The target is transcription elongation factor GreA from a Candidatus Dojkabacteria bacterium.

Target sequence: MARKKAQKDEELIQMTQASYDELVKELEFRKTTERENIAKEISAARELGDLSENHAYTVAMEKKDINENRISDLESLIKNVQIVKTSSSTSLVTIGSKVQITNLKTKKSREVTLTGSEQTEAADPSEGKVSKDSPIGSAILNARKGDIVHVKLPIGTVEYKIDKVA

Starting nanobody, numbered sequentially along the chain: EVQLVESGGGLVQTGGSLRLSCTASGSISSFTAMGWYRQVPGTQYELVAGIRSSGKTLYEDSVKGRFTISRDNAKNTLYLQMNSLKPEDTGMYYCAGTRGWFGPDSWGQGTQVTVSS

The two are predicted to dock like this:
């Protein structure tokens, strides 16, 4: 019944089950292994402080800030998740869709998977993932097969045609 | 993986200036283009400025004439000089690098710019 439905438009973050599982795994790593490694780097840099460059301590502290910020982001994301089903039979691009896009200038095609999870982290390009907030992800979200989308990139504005949606 | 770290953000009054820096842990010459994005929380990233490996630049219309992007390959550093700042320039500024035409491959963690009226 509708009473169990969360108000998903204001605070819930939509993502696939696979994306959620990856976030949980990363959070565990960053809270345990990575935290411990960074603490060891900071401790080692302090022991060499008078005899070494300030750069080691600065680098270690920057790693700590990056890791702690990511932990905070992950905890926030995981708290407010709504799992969305992968749509394989529609022409509409939704979170979880595998989308083939063709760059209309170069004629090269690429398959990307739209994720909704990484607010400040870009999707992993080696796995073809793009987040819904990224330049490409935001442009293709809610587009349909056959649409041409425009994306502003540092190299220039590019046009992609959406060839397939799975 | 090349890590990007931004600095130079802060609080500034309307009409003021800031210079953002983005230092890379490795060579930035492998990027075909680099740029600056900004985000107000709850919105999508907006490209502010880009620079190609050739040196060719581009700017969002709202910042043309006020912002200047540049880079120093020897120092592996990207810069954004921001002049005549306005409250609508407030946001988190991210350095980004790309090796292709399918979006940035590397992102910084961001530096906050706040412009008071």
């Amino acid at each position: 019944m509708a009473r169990k439905k969360a108000q998903k438009d204001e605070e819930l973050i939509q993502m696939t089950q696979a994306s959620y599982d990856e976030l949980v795994k990363e959070l565990e790593f960053r809270k345990t292994t990575e935290r411990e490694n960074i603490a060891k780097e900071i401790s080692a840099a302090r022991e060499l402080g008078d005899l070494s460059e300030n750069h080691a301590y600065t680098v270690a502290m920057e790693k700590k800030d990056i890791n702690e910020n990511r932990i905070s982001d992950l905890e926030s994301l995981i708290k407010n998740v709504q799992i969305v089903k992968t749509s394989s039979s529609t022409s509409l691009v939704t979170i979880g869709s595998k989308v083939q896009i063709t760059n209309l200038k170069t004629k090269k095609s690429r398959e990307v998977t739209l994720t909704g999870s990484e607010q400040t982290e870009a999707a992993d390009p080696s796995e073809g993932k793009v987040s819904k907030d990224s330049p490409i992800g935001s442009a293709i979200l809610n587009a349909r097969k056959g649409d041409i989308v425009h994306v502003k990139l540092p190299i220039g504005t590019v046009e992609y045609k959406i060839d397939k949606v799975a | 993986e090349v890590q990007l770290v931004e600095s130079g953000g802060g609080l500034v009054q309307t009409g003021g200036s800031l210079r953002l820096s983005c230092t890379a842990s490795g060579s930035i010459s492998s990027f075909t283009a680099m740029g600056w994005y900004r985000q107000v929380p709850g919105t999508q990233y907006e490209l502010v400025a880009g620079i190609r490996s050739s040196g060719k630049t581009l700017y969002e219309d709202s910042v043309k004439g006020r912002f200047t992007i540049s880079r120093d390959n020897a120092k592996n550093t990207l810069y954004l000089q921001m002049n005549s700042l306005k409250p609508e320039d407030t946001g988190m500024y991210y350095c980004a690098g790309t090796r292709g035409w399918f979006g940035p491959d590397s992102w910084g963690q961001g530096t906050q710019v706040t412009v008071s009226s």

Every structure and binding effect described here is computed, not measured.

We begin with A33V/D105Q, which is predicted to impair binding severely relative to the starting nanobody, our reference. In the reference, Ala33 of CDR1 rests against Pro154 and Ile155 in a target loop, while Asp105 of CDR3 only grazes the target's Pro125. The mutant has no reliable docked position. Branched valine may crowd the loop, but we cannot separate that from the loss of aspartate's charge.

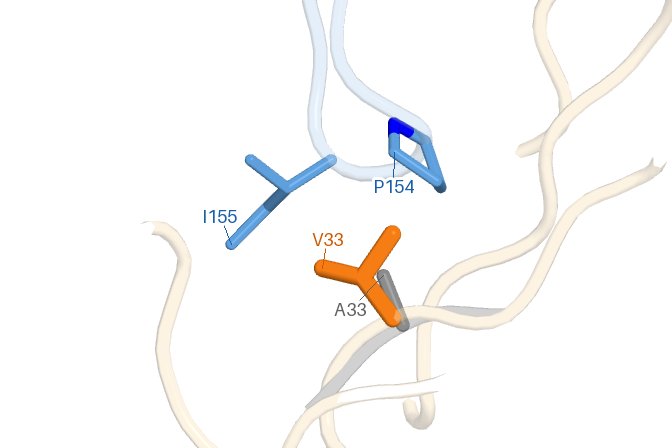
A33V overlaid on the reference pose near target Pro154 and Ile155, with the old side chain gray, the new one orange and target residues blue. Each close-up shows one of several predicted models, with close polar atoms joined by dashes; the discussion ignores those that don't recur across predictions.

A33F/R52Y is also far less likely to bind, by the model. Arg52 of CDR2 normally lies against the target's Ile155 and hydrogen-bonds to its backbone, so both replacements bring rigid rings to the same loop. No convincing complex emerges, and either ring could be responsible.

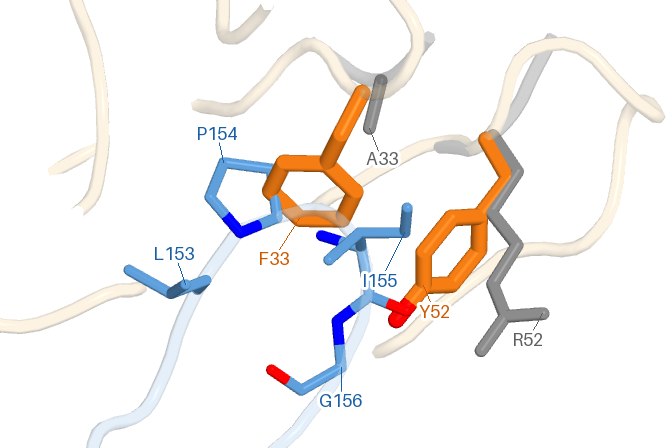
A33F/R52Y overlaid on the reference pose, with target residues Leu153 to Gly156.

T98S, in CDR3, is predicted to weaken binding. Thr98 has no consistent contact with the target, and the mutant's placement is uncertain, so the contacts offer no explanation. Perhaps threonine's extra methyl group helps shape CDR3.

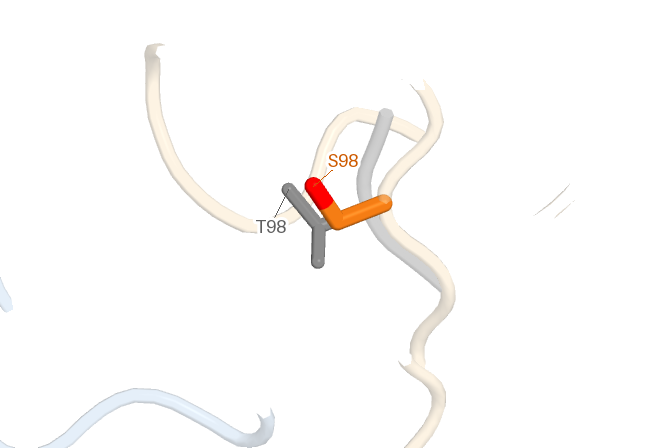
T98S overlaid on the reference pose, with no target residue close enough to show.

With A33Y alone, the model predicts a large impairment. Alanine's snug contact with the target's Pro154 and Ile155 gives way to a complex that cannot be placed with confidence. The likely reading is that a spot suited to a methyl group has no room for a phenol ring.

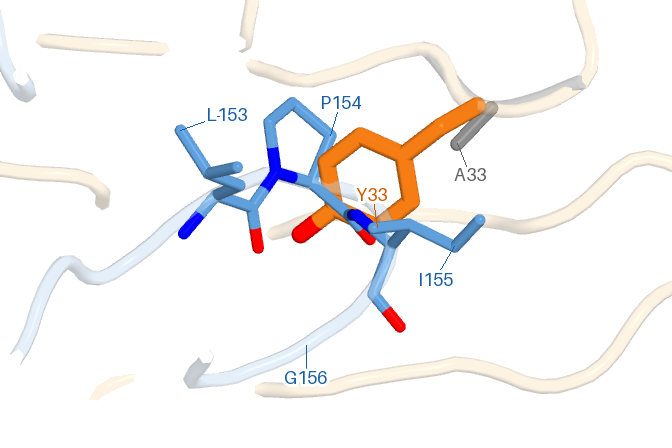
A33Y overlaid on the reference pose beside target Pro154 and Ile155.

F102L makes the nanobody less likely to bind, by the model. Phe102 of CDR3 lies against the target's Ile101, Ser109, Arg110 and Tyr160, a patch formed largely by strands. Leucine is still hydrophobic, yet yields no dependable pose, suggesting that the broad, flat ring matters here.

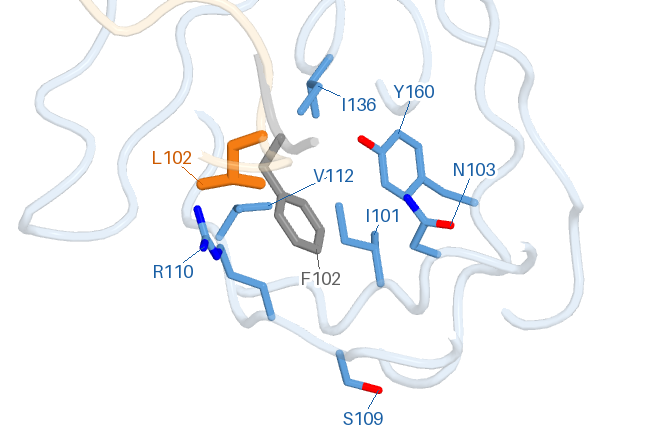
F102L overlaid on the reference pose among target residues including Ile101, Arg110 and Tyr160.

Next comes D105Y, which is predicted to weaken binding sharply. Asp105 merely brushes the target's Pro125, and the mutant finds no clear docking arrangement. So faint a contact does not account for the result, though aspartate might support the conformation of CDR3.

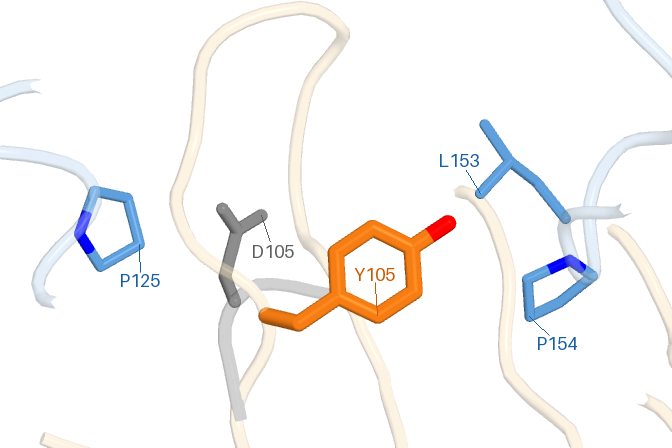
D105Y overlaid on the reference pose near target Pro125, Leu153 and Pro154.

For G50S/L58K, both in CDR2, the prediction is again a large impairment. Gly50 just reaches the target's Pro154, and Leu58 skims the stretch from Leu153 to Gly156. The mutant's pose is unresolved. Added bulk at position 50 or a charge beside this mostly nonpolar stretch could each be the cause.

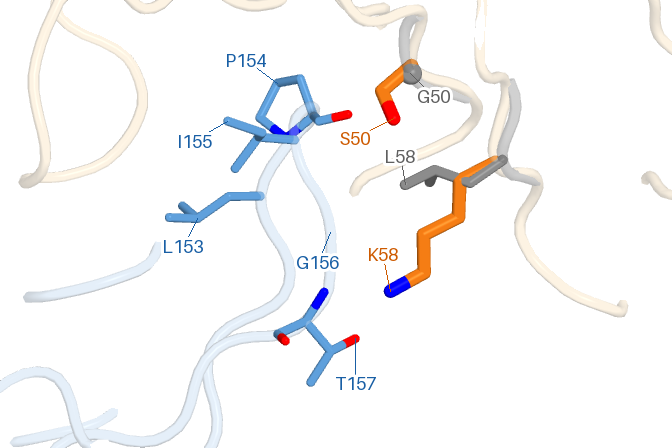
G50S/L58K overlaid on the reference pose alongside target Leu153 to Thr157.

G35N/F102Y leaves the nanobody much less likely to bind, by the model. Gly35 of CDR1 sits at the edge of the target's Pro154, and Phe102 occupies the patch by Arg110 and Tyr160. Both replacements add size and polarity, and with no trustworthy complex we cannot apportion the effect. The starting design remains the reference.

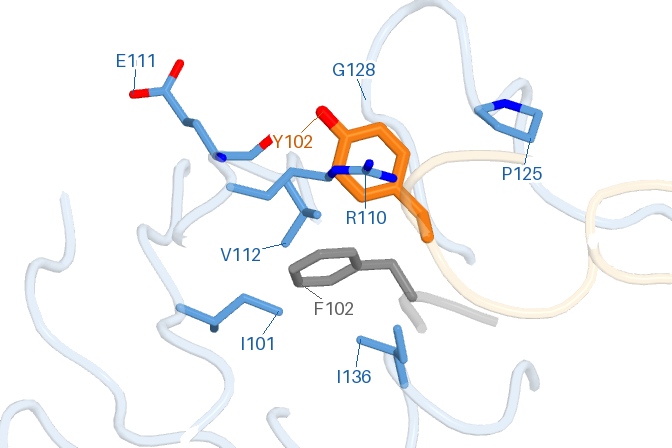
F102Y from this mutant overlaid on the reference pose, near target Ile101, Arg110, Val112 and Ile136.

T32V/S54D is predicted to improve binding. Thr32 of CDR1 only grazes the target's Ile155, whereas Val32 settles against it. Valine has threonine's shape with a methyl in place of the hydroxyl, a natural match for isoleucine. Position 54, in CDR2, makes no lasting target contact as either serine or aspartate, and the binder's Arg52 loses its hydrogen bond to the Ile155 backbone. Better nonpolar contact is a plausible explanation, but neither replacement is tested alone. Both carry forward in the new reference.

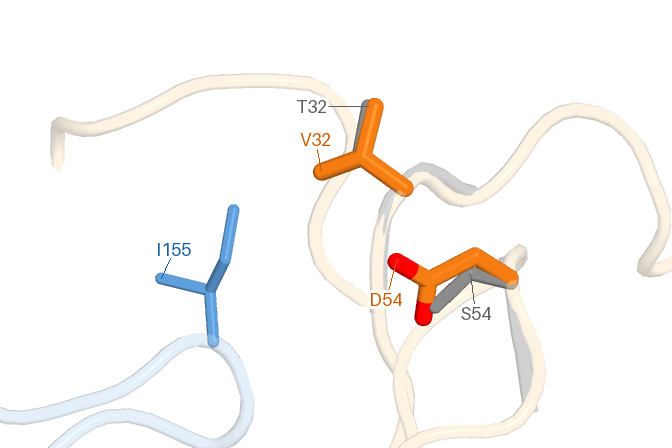
T32V/S54D, with the old binder overlaid on the new pose and target Ile155 shown.

On this background, F102Y by itself is predicted to impair binding greatly. The reference Phe102 touches the target's Ile101, Asn103, Lys108, Ser109, Arg110 and Tyr160, while the tyrosine mutant has no reliable pose. Only a hydroxyl has been added, and it may lack either space or a hydrogen-bond partner. Together with the leucine result, this suggests that the site prefers phenylalanine's particular shape and nonpolar edge.

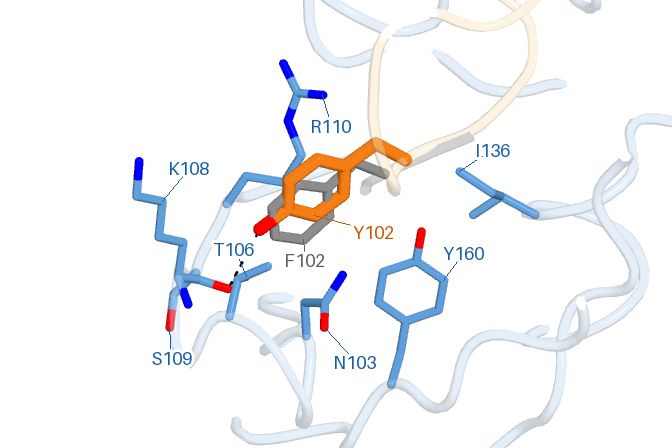
F102Y with target residues including Asn103, Lys108, Arg110 and Tyr160.

The model finds F102I/P104M far less likely to bind. Isoleucine removes that same ring, and methionine replaces a CDR3 proline that lightly touches the target's Pro125 and Leu153. No credible complex results. Losing the ring fits the earlier pattern, but losing proline's rigidity could matter too.

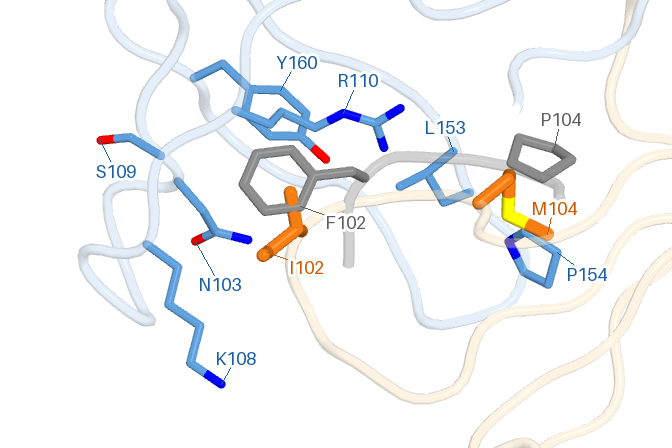
F102I/P104M with target residues including Arg110, Leu153, Pro154 and Tyr160.

A33Y/G35M is predicted to weaken binding substantially. Ala33 and Gly35 both face the target's Pro154, the first closely and the second marginally, and enlarging them leaves the docking uncertain. Since A33Y already has a large predicted cost alone, we learn little about methionine.

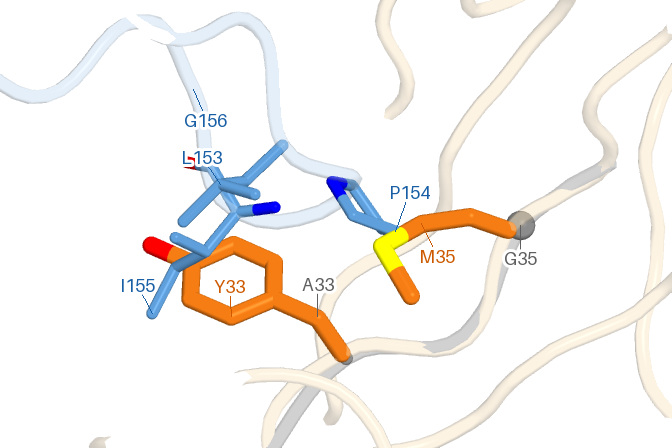
A33Y/G35M overlaid on the reference pose against target Leu153 to Gly156.

Now take G103N, in CDR3, which is predicted to strengthen binding. Gly103 has only glancing contact with the target's Pro125, Ile136, Leu153 and Tyr160. The binder's new Asn103 hydrogen-bonds to the target's Ser134 and to the backbone of Ile136, and also nestles against Ile136. Its short amide seems well suited to the polar groups exposed where this target loop turns into a helix.

Its binder neighbors shift too. Thr98 now meets the target's Pro154, Trp101 gains Gly156 and leaves Thr106, and Phe102 moves off Ile101 and Lys108 toward Val112. The predicted gain may therefore reflect both the new hydrogen bonds and a reseated CDR3. G103N joins T32V/S54D in the reference.

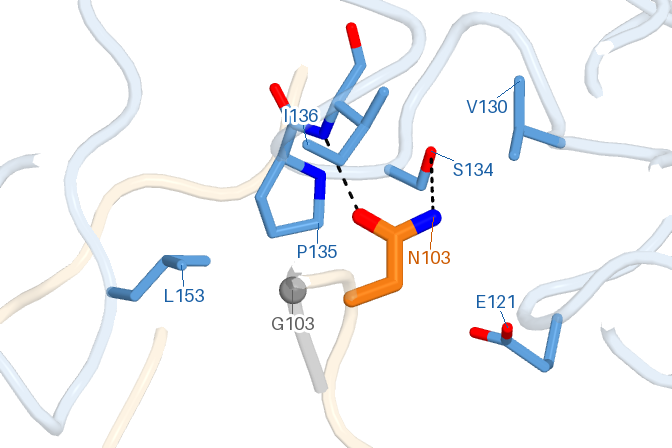
G103N with target residues including Ser134, Pro135 and Ile136.

F102R/N103H brings a large predicted weakening of binding. Phe102 now lies among the target's Arg110, Val112, Val130 and Ile136, where arginine would put a positive charge beside another one and against nonpolar side chains. Histidine may be unable to reproduce asparagine's hydrogen bonds to Ser134 and Ile136. The mutant has no dependable pose with which to test either idea.

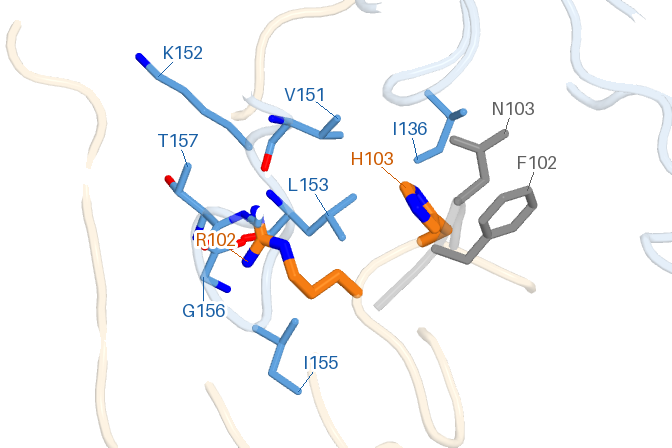
F102R/N103H overlaid on the reference pose, with target residues including Ile136, Leu153 and Val158.

With G35N/T98N, binding is much less likely, by the model. Gly35 borders the target's Pro154, and Thr98 now leans on it. Polar amides may be poor partners for that nonpolar ring, but the complex is unresolved and neither replacement is isolated.

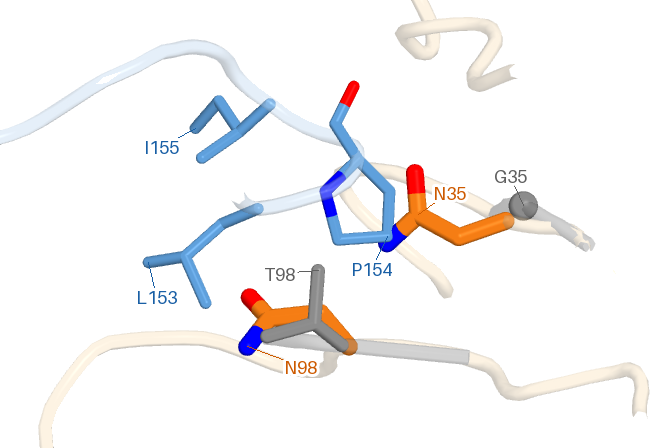
G35N/T98N overlaid on the reference pose beside target Leu153, Pro154 and Ile155.

R52F/W101Y is predicted to impair binding heavily. Arg52 lies along the target's Ile155, while Trp101 of CDR3 spreads across Lys105, Ile155, Gly156 and Val158 and hydrogen-bonds through its backbone to Tyr160. The mutant cannot be docked convincingly. Tyrosine may cover too little surface, or phenylalanine may fit less well than flexible arginine. The reference stands.

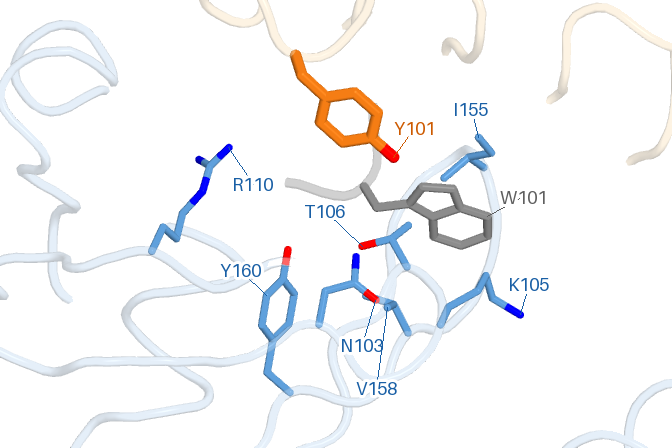
R52F/W101Y overlaid on the reference pose, showing W101Y near target Lys105, Ile155, Val158 and Tyr160.

The best design overall is thus T32V/S54D/G103N. By the model it is far more likely to bind than the starting nanobody, although confidence in its interface is only moderate.

Final sequence: EVQLVESGGGLVQTGGSLRLSCTASGSISSFVAMGWYRQVPGTQYELVAGIRSDGKTLYEDSVKGRFTISRDNAKNTLYLQMNSLKPEDTGMYYCAGTRGWFNPDSWGQGTQVTVSS

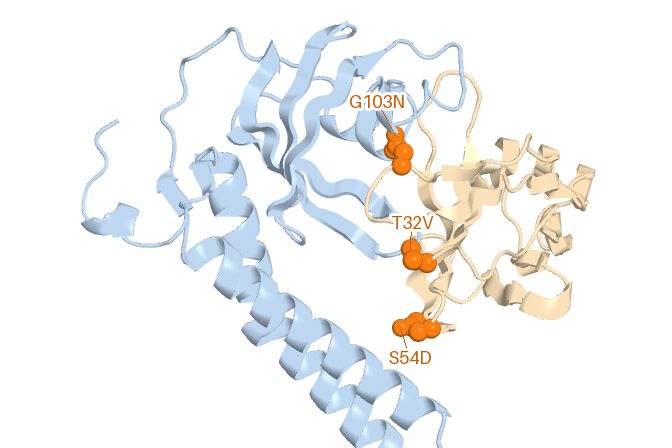
The final complex, with the target pale blue, the binder pale orange and the side chains that differ from the start as orange spheres.

So what does this target want? The predictions favor a close, largely nonpolar fit around its Pro154 and Ile155, supplied by the binder's Val32, a small Ala33, Thr98 and Arg52. In CDR3 they favor a broad Trp101 reaching across to the target's Val158, phenylalanine at 102 against Arg110, Val112, Val130 and Ile136, and a compact hydrogen-bonding asparagine at 103 for Ser134 and the Ile136 backbone.

The binder's framework contributes as well, although it is never varied here. Tyr37 and Trp107 meet the target's Pro135, as does Pro104 of CDR3. Leu47 covers the target's Lys152 to Pro154, Tyr45 pairs with the Asp133 backbone, and Gln44 touches Ser138.

The predictions argue against a bulky ring at binder position 33, leucine or tyrosine at 102, serine at 98 and tyrosine at 105. Enlarging Gly35 or Gly50, or replacing Arg52 or Trp101, also looks unfavorable, but that evidence comes only from paired replacements.